The target was a TNase-like domain-containing protein from Alphaproteobacteria.

Target sequence: MNHRLSFMLAAALLATALPAFAQPVHLTMCGNRPNTADKTCLVDGDTLWLHGENIRLKDFDTPEPQTAICGGAAEVALAHKASARMLELLNGNDWTIERFGTDGTRSKRRVATIRIDGRDVGDILIEEGLARRWPNGKEWWCAQ

Starting binder: MKKYTKEELKELAREYAKEYGEFESKEYIKYYKPKTKKDKKELRKIIVENMGDAFGSYVKVLGFQGVKKYDEFEDIFEEVFEEVIDKELAKQ

The predicted pose of the binder on its target:
Amino acid sequence: MNHRLSFMLAAALLATALPAFAQPVHLTMCGNRPNTADKTCLVDGDTLWLHGENIRLKDFDTPEPQTAICGGAAEVALAHKASARMLELLNGNDWTIERFGTDGTRSKRRVATIRIDGRDVGDILIEEGLARRWPNGKEWWCAQ
Amino acid sequence: MKKYTKEELKELAREYAKEYGEFESKEYIKYYKPKTKKDKKELRKIIVENMGDAFGSYVKVLGFQGVKKYDEFEDIFEEVFEEVIDKELAKQ
Repeated sequence: MNHRLSFMLAAALLATALPAFAQPVHLTMCGNRPNTADKTCLVDGDTLWLHGENIRLKDFDTPEPQTAICGGAAEVALAHKASARMLELLNGNDWTIERFGTDGTRSKRRVATIRIDGRDVGDILIEEGLARRWPNGKEWWCAQ
Repeated sequence: MKKYTKEELKELAREYAKEYGEFESKEYIKYYKPKTKKDKKELRKIIVENMGDAFGSYVKVLGFQGVKKYDEFEDIFEEVFEEVIDKELAKQ
């Protein structure tokens, strides 16, 4: 961290007590990026990398952008919409992140919740028809 | 969702690993355009390091089935995923 940014703390009294939301990150889709210590990009609508940390967003599930096993082309199309929407939400708003444990995979991905104005982004996607509640919500895109 | 037998879940692990392995390998090859044996070896490492995200997609199915221990399915997934990576790189 550059100490010049620290000396710009004229806003120390200010609600800069919200430093968790002041993440100046611009996310793009990860695509083919290697897992470097600074990797910062969106994998899909419920999974991302932040500064080399692989994060699985808690309690919701988006369609898979690459599968012929469940909902086929309709699922892939919906997955792209969910990813695009998540990029829009995270790039267009201040947000916070609350970290929990890791998941049960060998990759030990970080389980976390991201919130915009106190609202879980997963709840936003579910309301917009782009995600389902995980694990018990219906995966309706598979039934097509 | 349909209830799957353990054997059906294993077959789904193979299917997911094949689908994601082919897709990711082709995308990485298209981007990096590996030319040498050293390039392919390095790219293989990069693709394998992203296996966790691909396996995470299959884990959604296990969650629906109430499965709590993933190791057996992750073994199957890893084996097939790496096999597919090697096939796709060999085409180069």

All structures and outcomes here were computed predictions, and binding was never measured.

The first trial made two swaps in the binder, p.Phe23Pro/p.Tyr32Arg. In helix 1, Phe23 had rested against target Gln66, and Tyr32 had hydrogen-bonded to the backbone of target Asn32. The pair scored far below the start, which remained the current lead. The variant could not be placed reliably on the target. Proline may have disrupted the helix, but the two effects were not separated.

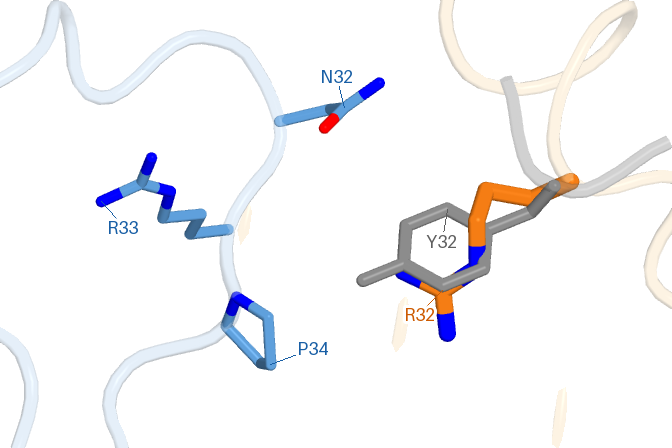
The swap p.Tyr32Arg, overlaid on the earlier pose, with the old side chain gray, the new one orange, and target Asn32, Arg33 and Pro34 blue. Only one of the repeated predictions is pictured each time, with dashes for its possible hydrogen bonds; the text follows the consensus of the predictions, so the two can differ.

Next, p.Glu74Gln altered a helix 3 glutamate that lay against target Arg106 and hydrogen-bonded to its backbone. The modelled interaction got weaker, and the new contacts were uncertain. Glutamine has nearly the same shape but no charge, suggesting that negative charge mattered beside this arginine.

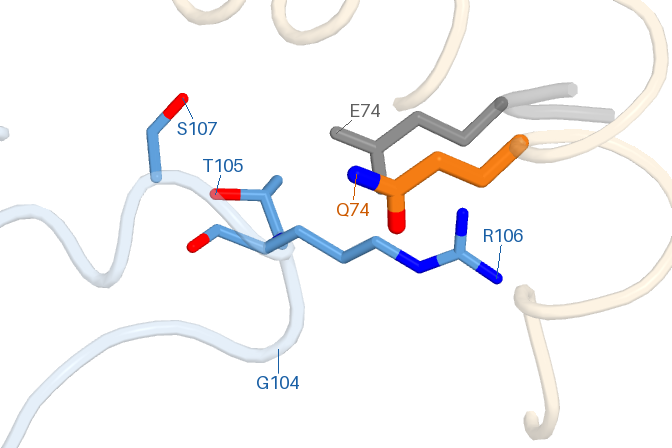
The swap p.Glu74Gln beside target Gly104, Thr105, Arg106 and Ser107.

In helix 2, p.Glu49Tyr replaced a residue whose backbone hydrogen-bonded to target Asn35. The result was a large predicted loss, with no dependable pose. Tyrosine could in principle make the same backbone bond, so that contact did not explain the loss.

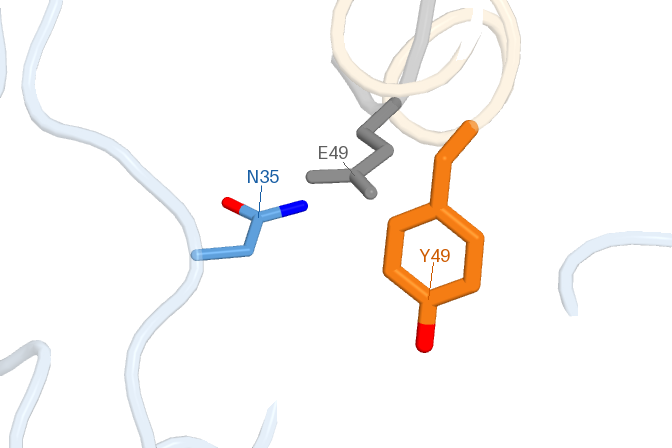
The swap p.Glu49Tyr near target Asn35.

The trial p.Ile46Leu/p.Glu74Trp changed a helix 2 contact with target Pro34 along with the glutamate beside target Arg106. It was computed to be strongly unfavorable, and its placement was unresolved. Trading an acid for a bulky ring plausibly hurt, though leucine's different branching may also have contributed.

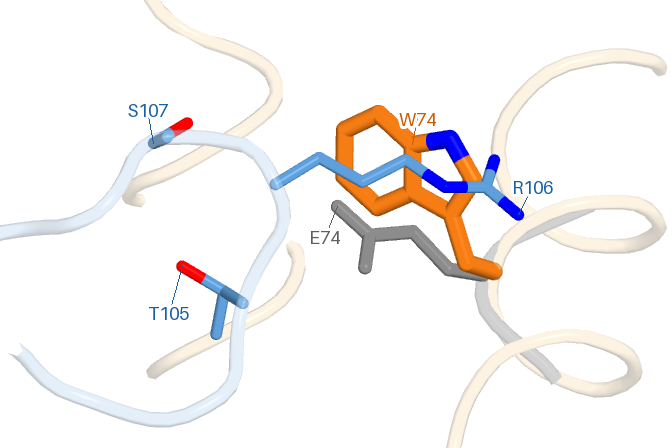
The swap p.Glu74Trp, overlaid on the earlier pose, with target Thr105, Arg106 and Ser107.

With p.Glu74Pro, the same partner of target Arg106 was changed alone. The variant badly underperformed in silico and gave no trustworthy complex. Beyond removing the charge, proline lacks the backbone amide hydrogen that a helix uses, so it may have distorted helix 3.

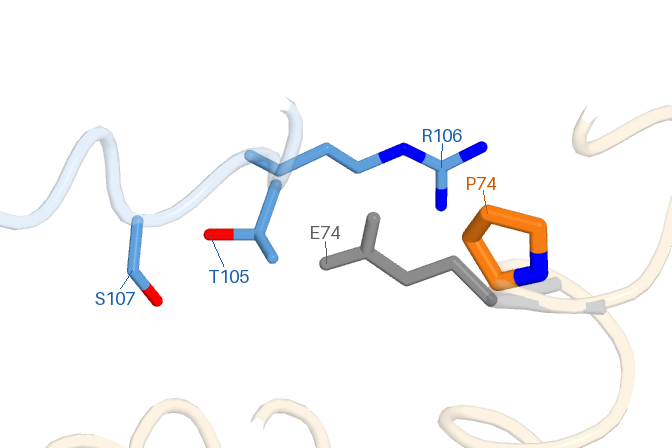
The swap p.Glu74Pro, superimposed on the earlier pose, with target Thr105, Arg106 and Ser107.

One helical turn away, p.Asp71Thr replaced an aspartate that held target Arg106 through a salt bridge and a hydrogen bond from its own backbone. It scored below the current lead. No new contacts could be trusted, but neutral threonine cannot form a salt bridge, a likely cause.

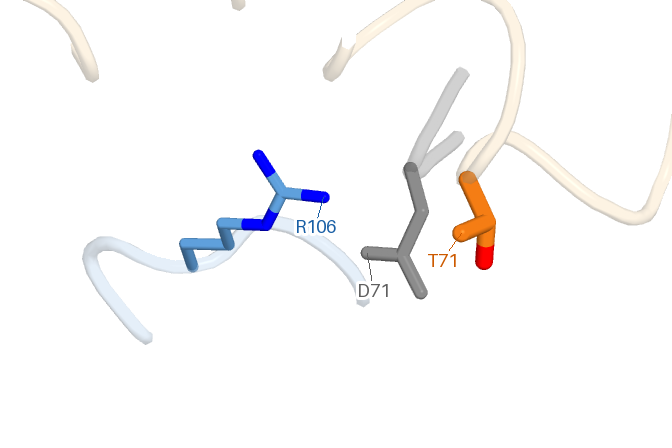
The swap p.Asp71Thr next to target Arg106.

The swap p.Asp75Ile changed another helix 3 residue salt-bridged to target Arg106. The modelled interaction became much weaker, leaving the binder's position in doubt. A hydrocarbon side chain probably offered the charged arginine little in place of a carboxylate.

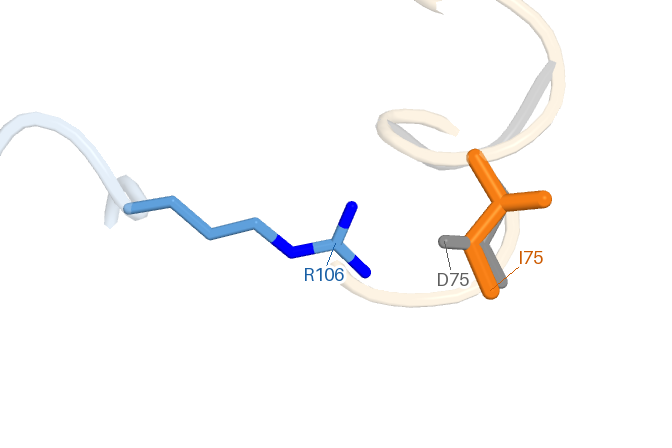
The swap p.Asp75Ile, overlaid on the earlier pose, with target Arg106.

In helix 1, p.Glu24Lys reversed the charge of a residue with no persistent target contact. This was a predicted gain, and the variant became the current lead. Lys24 also made no lasting contact. Elsewhere, binder Glu19 gained a hydrogen bond to the backbone of target Ala68, while binder Asn50 lost one to target Lys39. These shifts did not clearly explain the gain, which may have been indirect.

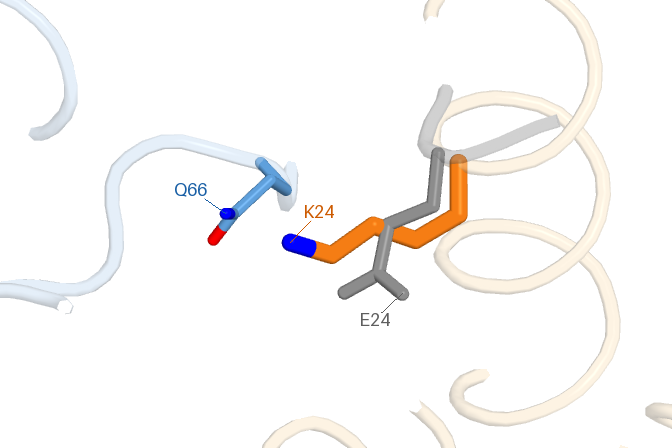
The swap p.Glu24Lys, shown with target Gln66.

On that background, p.Tyr70Ser replaced a helix 3 ring that lay against target Gly104 and Thr105. It scored far below the current lead, and no reliable arrangement emerged. Glycine leaves the backbone accessible to a flat ring, and serine was probably too small to cover that surface.

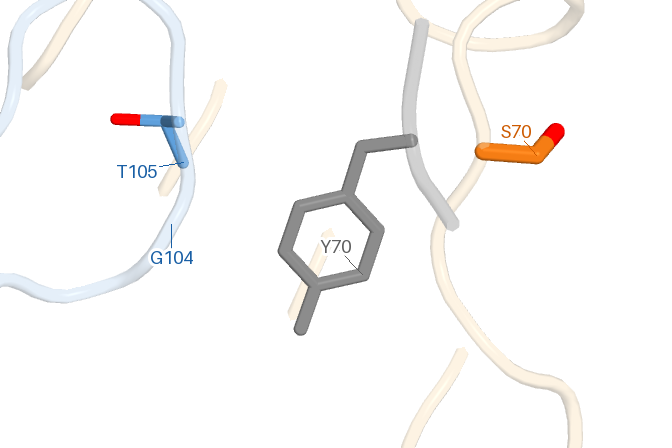
The swap p.Tyr70Ser beside target Gly104 and Thr105.

The swap p.Glu19Asp shortened a helix 1 side chain that hydrogen-bonded to target Thr67 and the Ala68 backbone and leaned on Ile69 in the same loop. The prediction was essentially unchanged. Asp19 only grazed target Gln66 and Ile69, while binder Lys60 gained contact with target Trp134. Either the lost bonds contributed little or the new packing offset them.

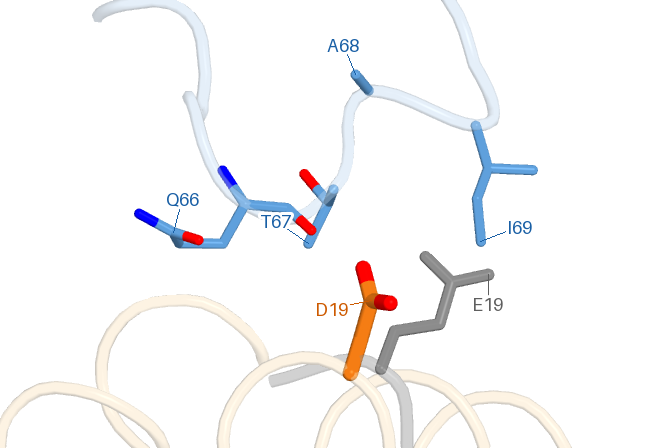
The swap p.Glu19Asp with target Gln66, Thr67, Ala68 and Ile69.

Then p.Phe23Leu exchanged the helix 1 ring resting on target Gln66 for a branched chain. It scored about level with the current lead and was not kept. Leu23 still met target Gln66, suggesting that this packing did not require a ring. Binder Lys60 again reached target Trp134, and binder Glu19 lost its bond to target Thr67.

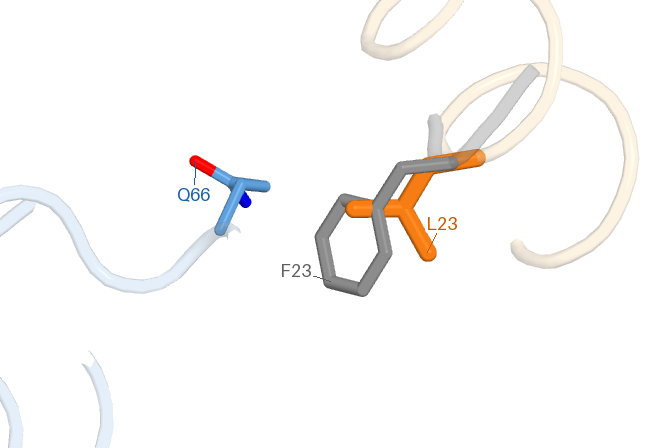
The swap p.Phe23Leu next to target Gln66.

The trial p.Glu27Arg/p.Glu74His replaced two acids, one in helix 1 brushing target Asn32 and the other against target Arg106. A large predicted loss followed, without a credible pose. This fitted a preference for glutamate at binder position 74, although the arginine's share was unknown.

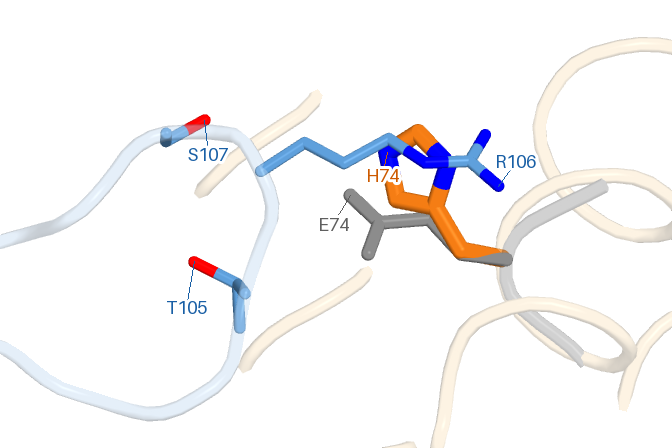
The swap p.Glu74His, superimposed on the earlier pose, with target Thr105, Arg106 and Ser107.

In p.Glu19Met/p.Asp53Glu, the first residue had engaged the target loop from Thr67 to Ile69, and the second, in helix 2, had touched target Val43. The combination was computed to be unfavorable. Met19 kept only a glancing contact with target Thr67, whereas Glu53 lay against target Val43 and Trp49 and hydrogen-bonded to the latter. Either the lost loop bonds or accommodating a longer acid could have been responsible.

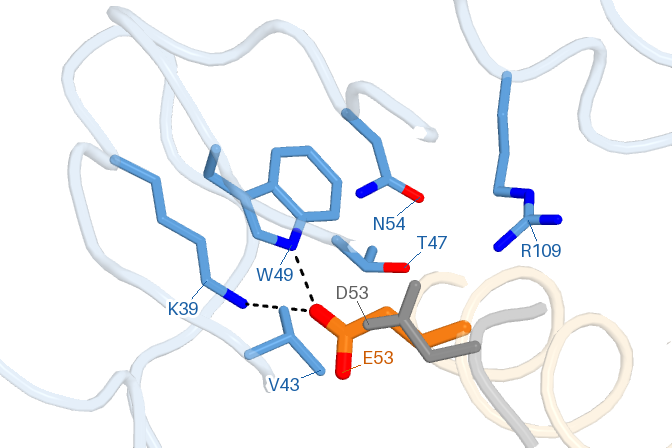
The swap p.Asp53Glu among target residues including Val43, Trp49 and Asn54.

The trial p.Glu27Trp/p.Phe64Tyr enlarged two lightly engaged residues: Glu27 near target Asn32, and Phe64 in helix 2, which skimmed target Arg132 and the loop from Pro135 to Glu139. It underperformed by a wide margin in silico. Added bulk may have interfered, but with the pose uncertain, the contacts offered no explanation.

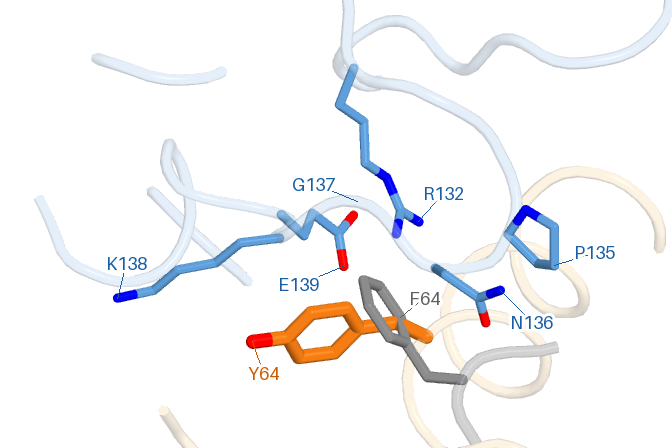
The swap p.Phe64Tyr with target Arg132 and Pro135 through Glu139.

Next, p.Phe64Asp put a small acid in place of that same ring near target Arg132. The modelled interaction got much stronger, and this variant, retaining Lys24, became the current lead. Asp64 formed a salt bridge with target Arg132 and a hydrogen bond to the backbone of target Asn136. These polar contacts apparently outweighed repulsion from nearby target Glu139. Binder Lys60 also shifted its packing from target Glu64 to Trp134, and binder Glu19 lost its bond to target Thr67.

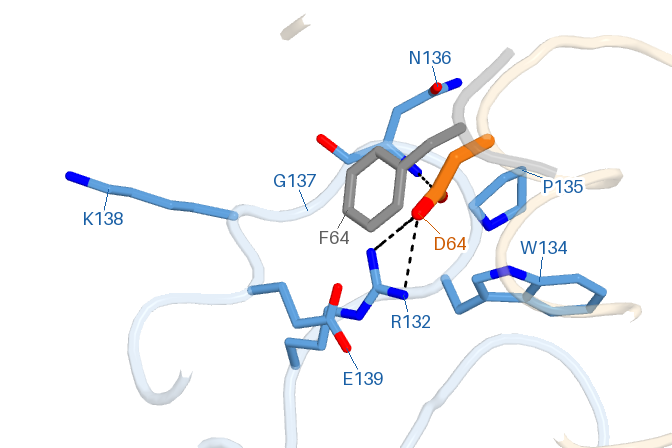
The swap p.Phe64Asp with target residues including Arg132, Trp134, Asn136 and Glu139.

The trial p.Tyr31Gly/p.Asn50Gln removed a helix 1 ring lying on target Asn32 and lengthened a helix 2 amide that scarcely reached target Asn35. It was computed to be favorable, and both swaps joined the current lead. Gly31 hardly met target Asn32, but Gln50 hydrogen-bonded to target Asn35 and Lys39. Binder Glu19 and Glu27 gained packing on target Thr67 and Gly31, respectively, and binder Tyr28 bonded to the backbone of target Arg33, while binder Tyr20 lost its bond to target Glu64. Glutamine's reach may have helped, or removing the ring may have let helix 1 settle; neither swap was tested alone.

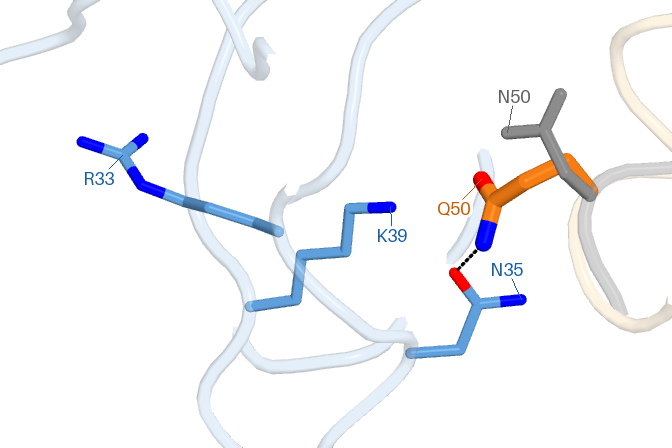
The swap p.Asn50Gln beside target Arg33, Asn35 and Lys39.

In p.Asp53Tyr/p.Tyr70Ser, the aspartate had touched target Val43 and hydrogen-bonded to target Trp49 and Asn54, while the tyrosine had covered target Gly104 and Thr105. The pair scored far below the current lead and could not be positioned with confidence. Since p.Tyr70Ser alone had caused a large predicted loss, this revealed little about binder position 53.

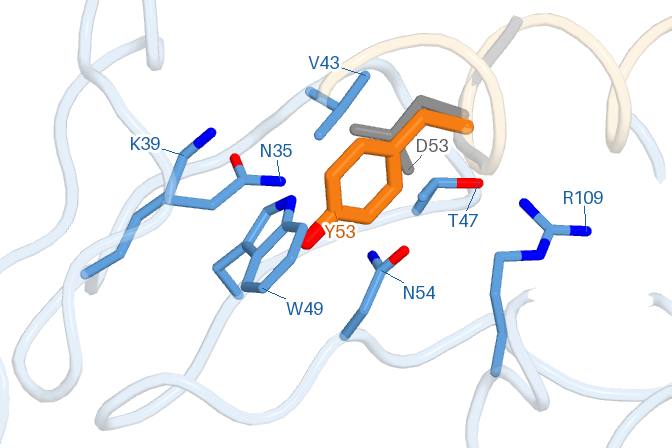
The swap p.Asp53Tyr, overlaid on the earlier pose, with target residues including Val43, Trp49 and Asn54.

The swap p.Asp64Phe returned a ring to the position bonded to target Arg132 and Asn136. It brought a predicted loss. Phe64 rested on target Pro135 and Asn136 without either polar bond, and binder Lys60 lost contact with target Trp134. The reversal supported the inference that this site preferred charge pairing to nonpolar packing.

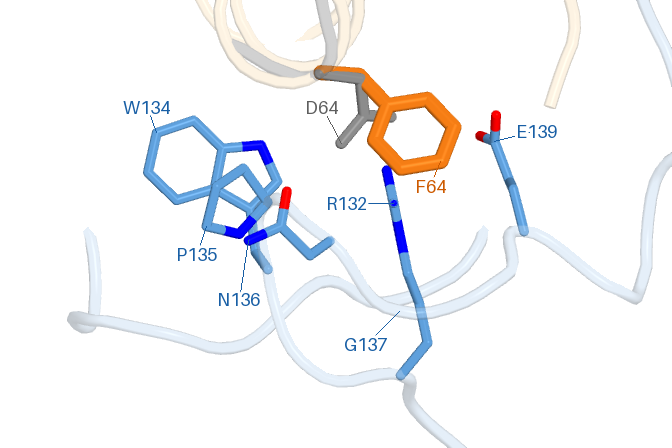
The swap p.Asp64Phe with target residues including Arg132, Trp134, Pro135 and Asn136.

The best design overall carried p.Glu24Lys/p.Tyr31Gly/p.Asn50Gln/p.Phe64Asp. It scored far above the start and had a confidently predicted interface.

Final binder: MKKYTKEELKELAREYAKEYGEFKSKEYIKGYKPKTKKDKKELRKIIVEQMGDAFGSYVKVLGDQGVKKYDEFEDIFEEVFEEVIDKELAKQ

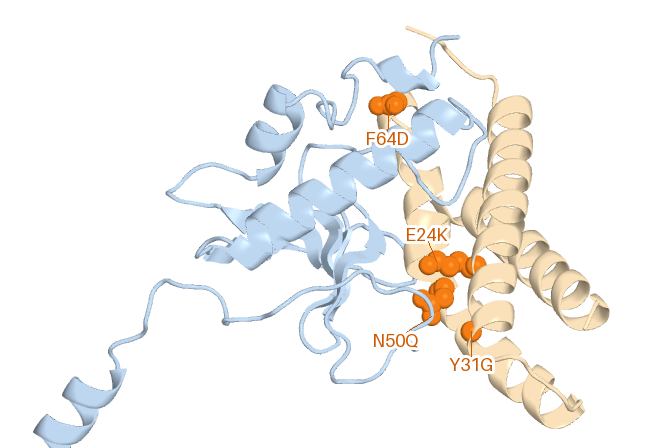
The final complex, with the target pale blue, the binder pale orange, and side chains differing from the start as orange spheres.

Taken together, the predictions favored acids facing the target's arginines: binder Asp64 at target Arg132, and binder Asp71, Glu74 and Asp75, alongside the untested Glu78, around target Arg106. They also favored a broad ring at binder position 70 over target Gly104 and Thr105. Binder Lys60, never varied, supplied the positive partner for target Asp46, Asp61 and Glu64, while binder Gln50 and Asp53 provided hydrogen bonds from helix 2.

Elsewhere on the binder, the predictions favored Lys24, for unclear reasons, and Gly31 together with Gln50, and they tolerated a shorter acid at 19 or leucine at 23. They argued against removing the tested helix 3 acids, shrinking Tyr70 to serine, or placing tyrosine at 49 or phenylalanine at 64, and both variants with a new proline in a helix fared poorly.